The starting design is an 84-residue minibinder set against 8-oxo-dGTP diphosphatase from Eubacteriales, whose sequence here may be a single domain of the enzyme.

Target: MIEYWDIYDESKNKTGQLHQRGLELEDGQYHLVVAIWIRNKNNEILLTKRNPRKLWGDYWECTGGAVIAGEDSIIGAKREVFEEIGIEIIQESLKFLGTTMHKTWFTDTYLLEEDILLSNLKLQSEEVIDVKWVNFDEFNSMCMKDLIVPVVLEQFKHFRNEIFQK

Starting design: MKTLREKLIEALLKVIMSYADDKADDLDEDEREEIREAVRKIFQKTPVSDLYDEASDFYYNDDSSPFEKLLDRAEDNDDDDDDE

Predicted starting complex, target first:
């Protein structure tokens, strides 16, 4: 199935143009991605391990992906949570942390507070091969071992005080 | 510990070569190594910020369409390097 993205300008306004996923964006054109950090009541975040066949295979990441044409950011975040881990959430559960700007995309980062039993997750094995909760010390240890996808680590660094409770 | 540049190059090479293998069932070992080295030369000349952006876009896109453009650049750069 061909997936399309809305194109945004540098002020994060939709231009009205569509772009086919996978084709190169020109300078001044942006698409939108979402990153969702899921935190439980024990101040742990949910990480998923990428299938070895994907870019950054065997690295760990938060939930996320591209916002598709016709969606807004929150709807895309809700869909990505459902697609990647099988959880249906209400939009009010997502706390918007902020937007970061990159060469040809914006990332909207969200916090989702959910107490999830790992045995209840529906993982797509072609995408995700493992899942775990980690606290702050465990996350830092994983960073020191180069186990976190670099773009995910950069987003974490930008929002670290919001992702883990103080 | 590997540098960010090293991590980006290794990750991108792995995926691009997997794509090249999938597209050409009869790619022999010499042809494959020639492609790998040409792509590596492009990445070695590419600013780390551009490698990061490409890997980040690929991370979210999962579509291998941009790899054909990179492989074309690998062929063009080999010709340019040989002429100089």
């Amino acid at each position: 199935m061909i997936e399309y993205w809305d194109i945004y300008d540098e002020s994060k306004n939709k231009t009205g143009q569509l772009h086919q996923r996978g084709l190169e964006l020109e300078d001044g054109q942006y698409h939108l991605v979402v990153a969702i950090w899921i935190r439980n009541k024990n101040n742990e975040i949910l990480l998923t391990k990428r299938n070895p066949r994907k870019l950054w295979g065997d690295y760990w990441e938060c939930t996320g992906g591209a916002v598709i044409a016709g969606e807004d950011s929150i709807i895309g975040a809700k869909r990505e949570v459902f697609e990647e881990i099988g959880i249906e959430i209400i939009q009010e559960s997502l706390k918007f942390l902020g937007t970061t700007m990159h060469k040809t995309w914006f990332t909207d980062t969200y916090l989702l507070e959910e107490d999830i039993l790992l045995s209840n997750l529906k993982l797509q094995s072609e995408e995700v091969i493992d899942v775990k909760w980690v606290n702050f010390d465990e996350f830092n240890s994983m960073c020191m071992k180069d186990l976190i996808v670099p773009v995910v680590l950069e987003q974490f660094k930008h929002f670290r005080n919001e992702i883990f409770q103080k | 510990m590997k540098t960010l540049r090293e991590k980006l190059i290794e990750a991108l090479l792995k995926v691009i070569m997997s794509y090249a293998d999938d597209k050409a069932d009869d790619l022999d070992e010499d042809e494959r190594e020639e492609i790998r080295e040409a792509v590596r030369k492009i990445f070695q000349k590419t600013p780390v910020s551009d490698l990061y952006d490409e890997a980040s876009d690929f991370y979210y896109n999962d579509d291998s369409s941009p790899f054909e453009k990179l492989l074309d650049r690998a062929e063009d750069n080999d010709d340019d390097d040989d002429d100089e």

All structures here are computed, and every effect on binding comes from calculation rather than experiment.

The binder meets the target mainly through its first and third helices. On helix 1, Lys7 forms a salt bridge with target Asp146 and joins Leu8 and Ala11 around target Trp56, while Val15 rests against target Leu55. On helix 3, Tyr52 lies over target Val151 and Glu154, Phe58 meets target Leu55, and Tyr60 touches target Val33. Binder Tyr59 sits among target Arg50, Val149 and Val151, hydrogen bonding to target Glu61. Binder Asn61 and the following loop reach toward target Trp5 and Gly22.

## Trial 1: L12F + Y60F

L12F + Y60F is predicted to be tolerated, ranking about level with the start. On helix 1, Phe12 makes fuller contact with target Leu55 than the leucine does. On helix 3, Phe60 keeps target Val33 and adds Trp105, and elsewhere the binder picks up salt bridges to target Asp58 and Arg53. The contacts do not explain why these additions bring no gain. The start remains the working design.

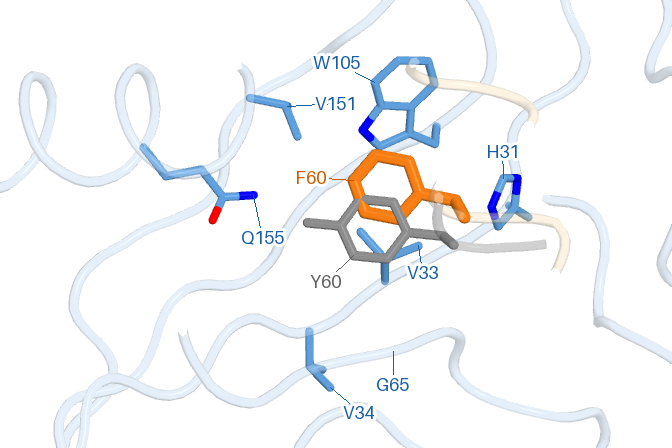
Y60F near target Val33, Trp105 and Val151, with the old side chain in gray, the new one in orange and target residues in blue. These views use one predicted model apiece and draw its polar contacts as dashes; the text follows the consensus of the predictions, so the two can differ.

## Trial 2: D57Q + D62M

With D57Q + D62M, the change is again predicted to be tolerated, with no real gain or loss. Position 57 on helix 3 trades a glancing contact with target Trp105 for one with Thr104. In the loop, Met62 only grazes target Arg21, as the aspartate does, and brushes Leu55. Both positions seem peripheral in this pose, and neither swap is kept.

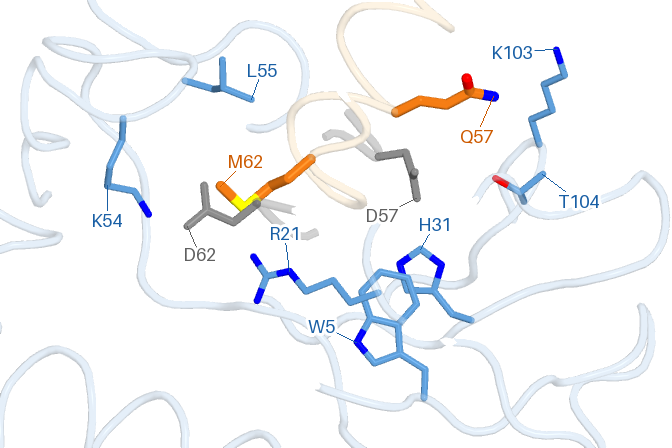
D62M and D57Q, with target Arg21, Leu55 and Thr104 among the residues drawn.

## Trial 3: M1H + Y52W

M1H + Y52W is predicted to be advantageous and becomes the working design. At the N-terminus, His1 gives up the methionine's faint contacts with target Met144 and Asp146. On helix 3, Trp52 keeps target Val151 and Glu154 and extends over Pro150, which binder Leu4 now leaves. A broad indole suits the nonpolar face of a proline, making Trp52 the likelier contributor, though the swaps are not tested apart.

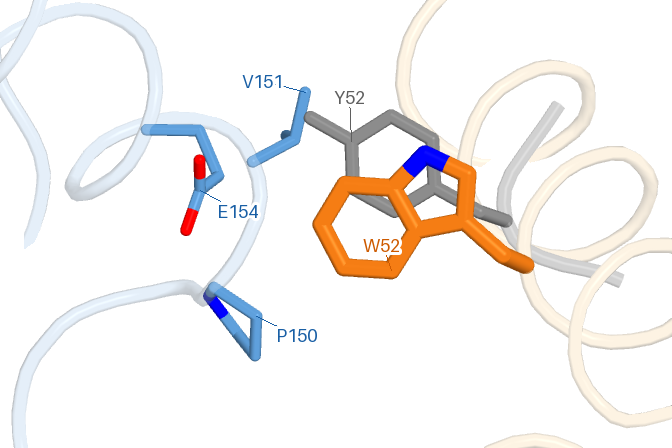
Y52W beside target Pro150, Val151 and Glu154.

## Trial 4: L8Y + A11H + Y60W

The combination L8Y + A11H + Y60W is predicted to be severely damaging. The binder can no longer be placed reliably, so its new contacts are unknown. In the working design, Leu8 and Ala11 lie against target Trp56, and Tyr60 fits among target Val33, Trp105 and Val151. Every swap adds bulk at an occupied site, so crowding is plausible, but no single one can be blamed. All are discarded.

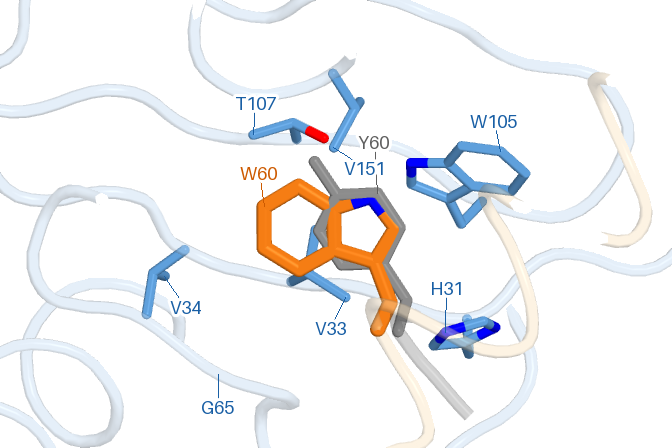
Y60W with target His31, Val33, Trp105 and Val151.

## Trial 5: V15S

V15S alone is predicted to be damaging. Binder Val15 presents its branched hydrocarbon to target Leu55 from helix 1, whereas the smaller, polar serine only skims Leu55 and Lys54. The likely cost is the lost nonpolar contact with an exposed target leucine. Valine stays.

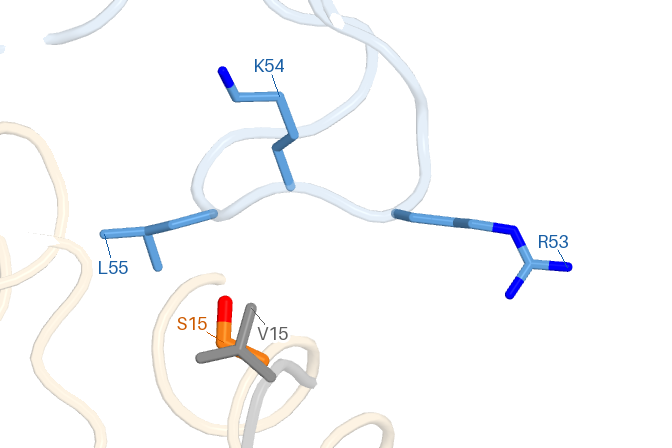
V15S next to target Arg53, Lys54 and Leu55.

## Trial 6: K7L + A55V + N61K

Swapping K7L + A55V + N61K is predicted to be heavily damaging, and the model finds no convincing placement for the binder. Leucine at 7 cannot make the salt bridge to target Asp146. Valine adds a branch at helix 3 position 55, where alanine just reaches target Leu55. Lysine replaces Asn61, which in the working design touches target Trp5 and hydrogen bonds to target Arg21 and His31. Any of these could matter, and none is carried forward.

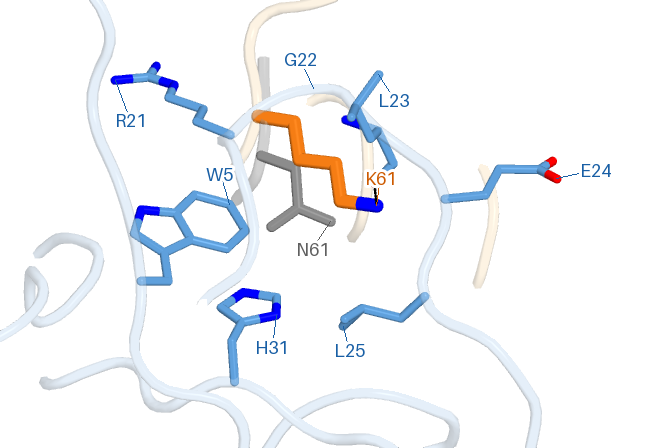
N61K with target Trp5, Arg21, Gly22 and His31.

## Trial 7: D22W + Y59S + Y60L

For D22W + Y59S + Y60L, the effect is predicted to be strongly damaging. Binder position 22 has no lasting target contact with either side chain. Leu60 holds target Val33 and Trp105 but loses Val151. The largest change is at binder position 59, where tyrosine lies against target Arg50, Val149, Val151 and Val152 and hydrogen bonds to Glu61. Serine offers only a backbone hydrogen bond to Arg50. Emptying this pocket is probably the main harm, although the swap is not isolated. The working design stands.

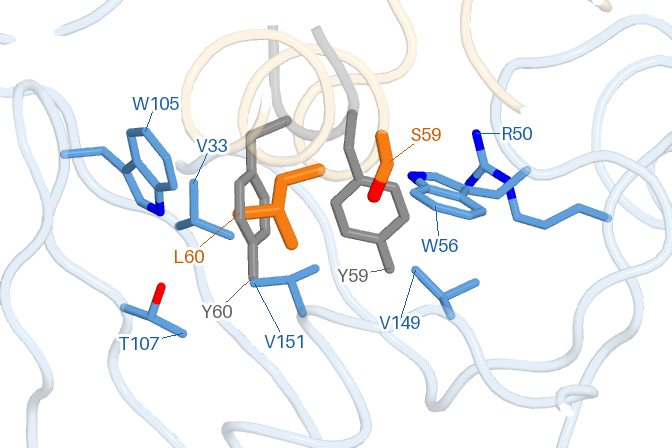
Y59S and Y60L among target Val33, Arg50, Trp105, Val149 and Val151.

## Trial 8: N61S + D63N + E84N

N61S + D63N + E84N is predicted to be advantageous, and all three swaps enter the working design. At the end of helix 3, Ser61 keeps target Trp5 and exchanges the asparagine's hydrogen bonds for a main-chain one with target Gly22. In the loop, Asn63 shifts from target Gly22 to Glu24, hydrogen bonding to its backbone. A neutral amide should sit more comfortably than an aspartate near that glutamate. The binder's C-terminal Asn84, like the residue it replaces, makes no steady contact. How the gain divides among the swaps is unknown.

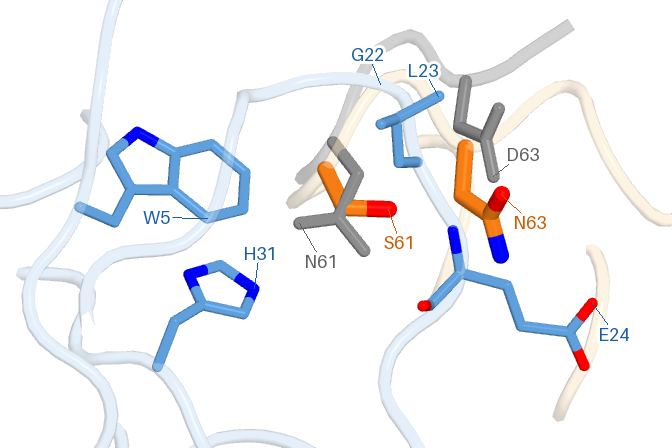
N61S and D63N near target Trp5, Gly22, Glu24 and His31.

## Trial 9: E54I

The single swap E54I is predicted to be advantageous and is kept. Neither side chain at this helix 3 position holds a contact with the target. Further along, binder Ser61 gains a hydrogen bond to target His31, and binder Ser65 gains one to target Glu24. The swap may adjust how the helix sits or help by removing negative charge, but its own contacts offer no explanation.

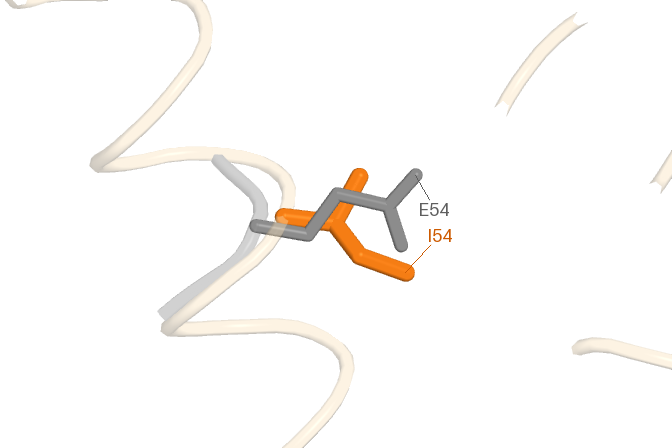
E54I, with no target residue close enough to be drawn.

## Trial 10: A55R + D57E + F58S

Taken together, A55R + D57E + F58S is predicted to be severely damaging, leaving the binder without a dependable pose. On helix 3, Ala55 sits at the edge of target Leu55, Asp57 skirts target Thr104 and Trp105, and Phe58 lies against target Leu55. Serine removes that aromatic cover, and arginine may be too large for the alanine's place. Both explanations are conjecture, and the swaps are dropped.

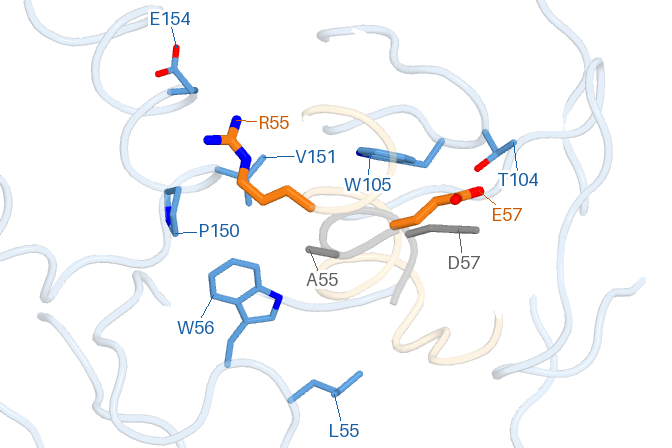
A55R and D57E with target Leu55, Trp56, Thr104 and Trp105.

## Trial 11: F58Y + Y60D + N63D

F58Y + Y60D + N63D is also predicted to be heavily damaging. Binder Tyr58 preserves the contact with target Leu55. Asp60 keeps target Trp105 and hydrogen bonds to His31, but gives up Val33 and Val151, while binder Ser61 loses its hold on that histidine. Asp63 puts a negative charge close to target Glu24. Repulsion there and poorer coverage of the valines may both contribute. The working design is unchanged.

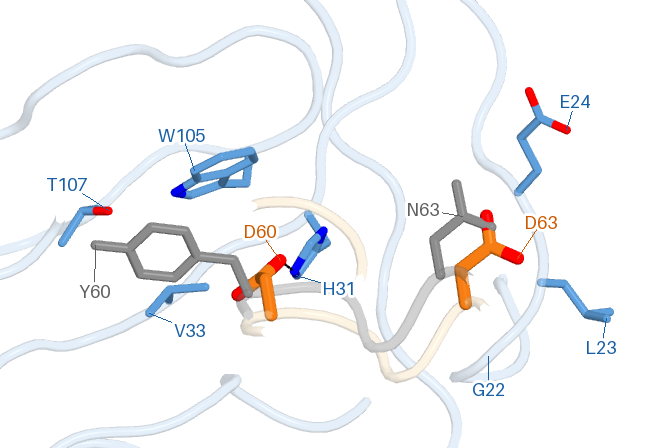
Y60D and N63D with target Glu24, His31, Val33 and Trp105.

## Trial 12: K7A

On its own, K7A is predicted to be damaging. Binder Lys7 runs its aliphatic stem along target Trp56 and pairs its charged tip with Asp146. Alanine loses the salt bridge and scarcely reaches the tryptophan. Binder Ala55 and Tyr59 move into contact with Trp56, apparently without making up the loss. Lysine is retained, its length and charge both plausibly useful.

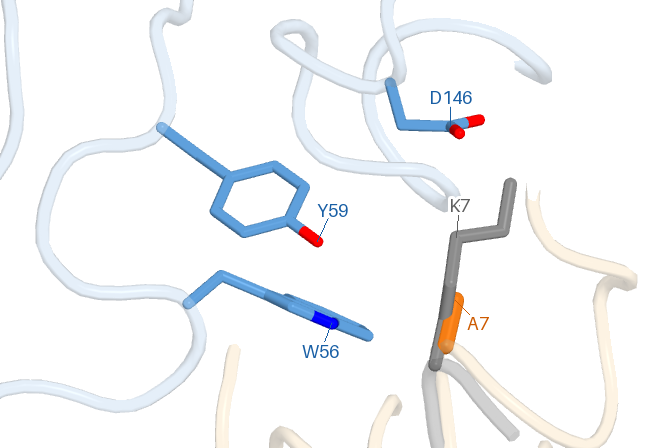
K7A beside target Trp56, Tyr59 and Asp146.

## Trial 13: K7Q + D62L

The pair K7Q + D62L is predicted to be strongly damaging. Binder Gln7 still touches target Trp56 and Asp146 but cannot form the salt bridge. In the loop, Asp62 by now has its own salt bridge to target Arg21, which leucine reduces to simple contact. Hydrogen bonds from binder Ser61 and Ser65 also disappear. Losing both charge pairs probably hurts. Methionine at 62 passes in trial 2, but that design has no Arg21 bridge to lose. Neither swap is adopted.

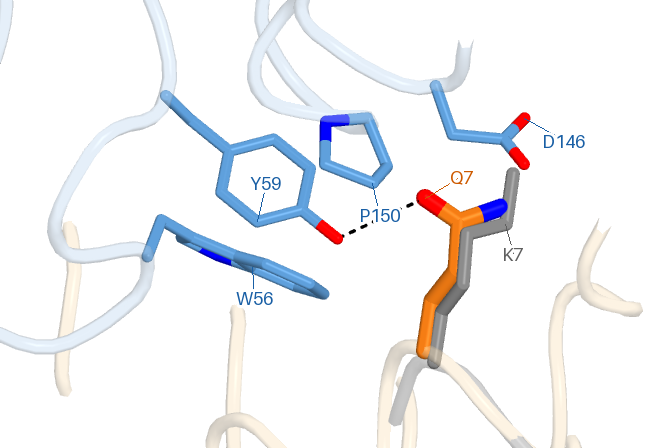
K7Q with target Trp56, Asp146 and Pro150.

## Trial 14: K7W + D62Y

K7W + D62Y is likewise predicted to be severely damaging. Binder Trp7 hydrogen bonds to target Asp146 and reaches Pro150, but leaves Trp56. Binder Tyr62 lies against target Arg21 without pairing with its charge. The same salt bridges are missing, which suggests that aromatic surface and a neutral hydrogen bond are poor substitutes here. Both swaps are set aside.

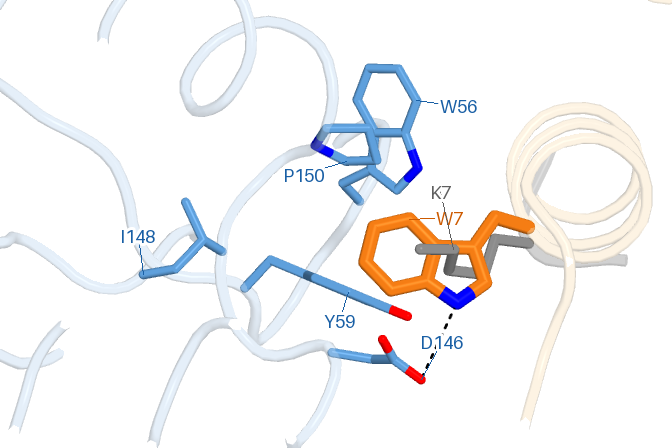
K7W near target Trp56, Asp146, Ile148 and Pro150.

## Trial 15: Y60E

By itself, Y60E is predicted to be tolerated, leaving the ranking about where it was. Binder Glu60 still meets target Val33 and Trp105 and makes a backbone hydrogen bond to His31, though the contact with Val151 goes and binder Ser61 lets go of His31. Glutamate's extra methylene may preserve a Val33 contact that aspartate cannot. An aromatic ring thus seems dispensable here, and negative charge at 60 is unlikely to explain trial 11 alone. With no gain, tyrosine stays.

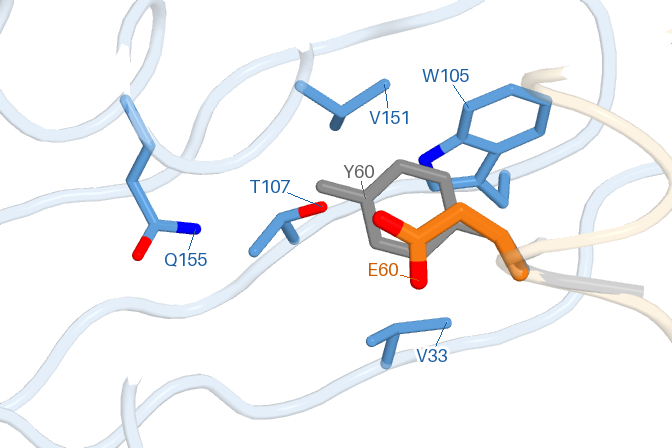
Y60E with target Val33, Trp105 and Val151.

## Trial 16: K7R + S18I

K7R + S18I is predicted to be advantageous and is carried forward. Binder Arg7 preserves both the contact with target Trp56 and the salt bridge to Asp146. Further down helix 1, where Ser18 has no steady partner, isoleucine lies against target Arg53, presumably along its aliphatic stem. Binder Leu4 also regains target Pro150. Extending the interface while keeping the charge pair may explain the gain, but neither swap can take sole credit.

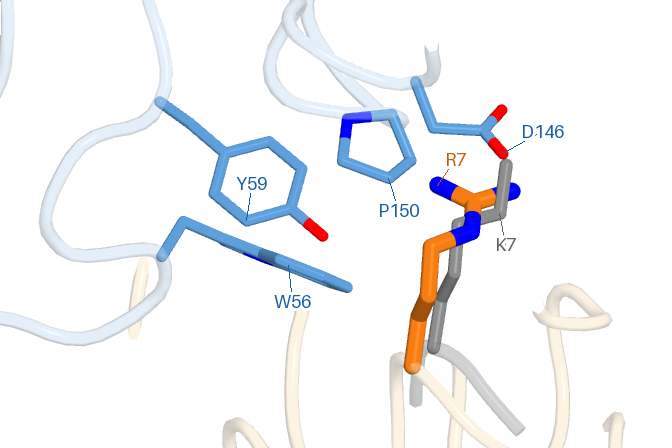
K7R with target Trp56, Asp146 and Pro150.

## The resulting design

The best design overall carries M1H + K7R + S18I + Y52W + E54I + N61S + D63N + E84N. It is predicted to be far better than the start, and its interface is modelled with confidence.

Final design: HKTLRERLIEALLKVIMIYADDKADDLDEDEREEIREAVRKIFQKTPVSDLWDIASDFYYSDNSSPFEKLLDRAEDNDDDDDDN

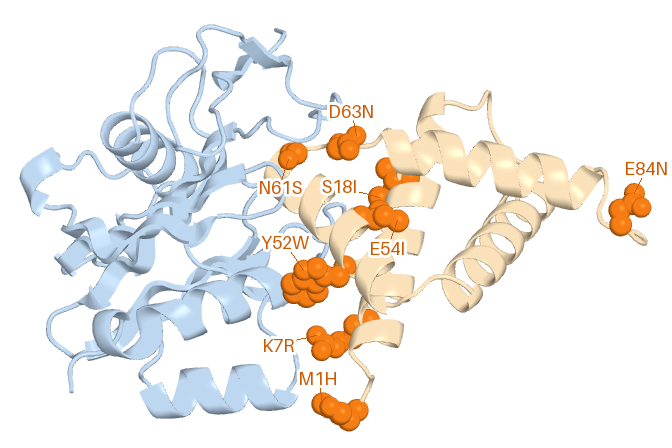
The whole final complex, with the target in pale blue, the binder in pale orange and side chains that differ from the start as orange spheres.

## What this target wants

On binder helix 1, the predictions favor a long, positive side chain at 7, spanning target Trp56 and Asp146. They also favor nonpolar residues at 15 against target Leu55 and, less certainly, at 18 against target Arg53. Leu8 and Ala11 are best left compact beside target Trp56.

On helix 3, they favor tryptophan at 52 over target Pro150 and Val151, an aromatic at 58 against target Leu55, and tyrosine at 59 reaching target Glu61, although all three rest on combined swaps. Position 60 is more forgiving, accepting phenylalanine or glutamate against target Val33 and Trp105. Isoleucine is preferred to glutamate at 54 for reasons that remain unclear. Around the loop, the favored arrangement is serine at 61, aspartate at 62 paired with target Arg21, and neutral asparagine at 63.

The computed results argue against removing the salt bridges, shrinking the nonpolar anchors to serine, enlarging several closely fitted residues at once, or placing an acid at binder position 63 next to target Glu24.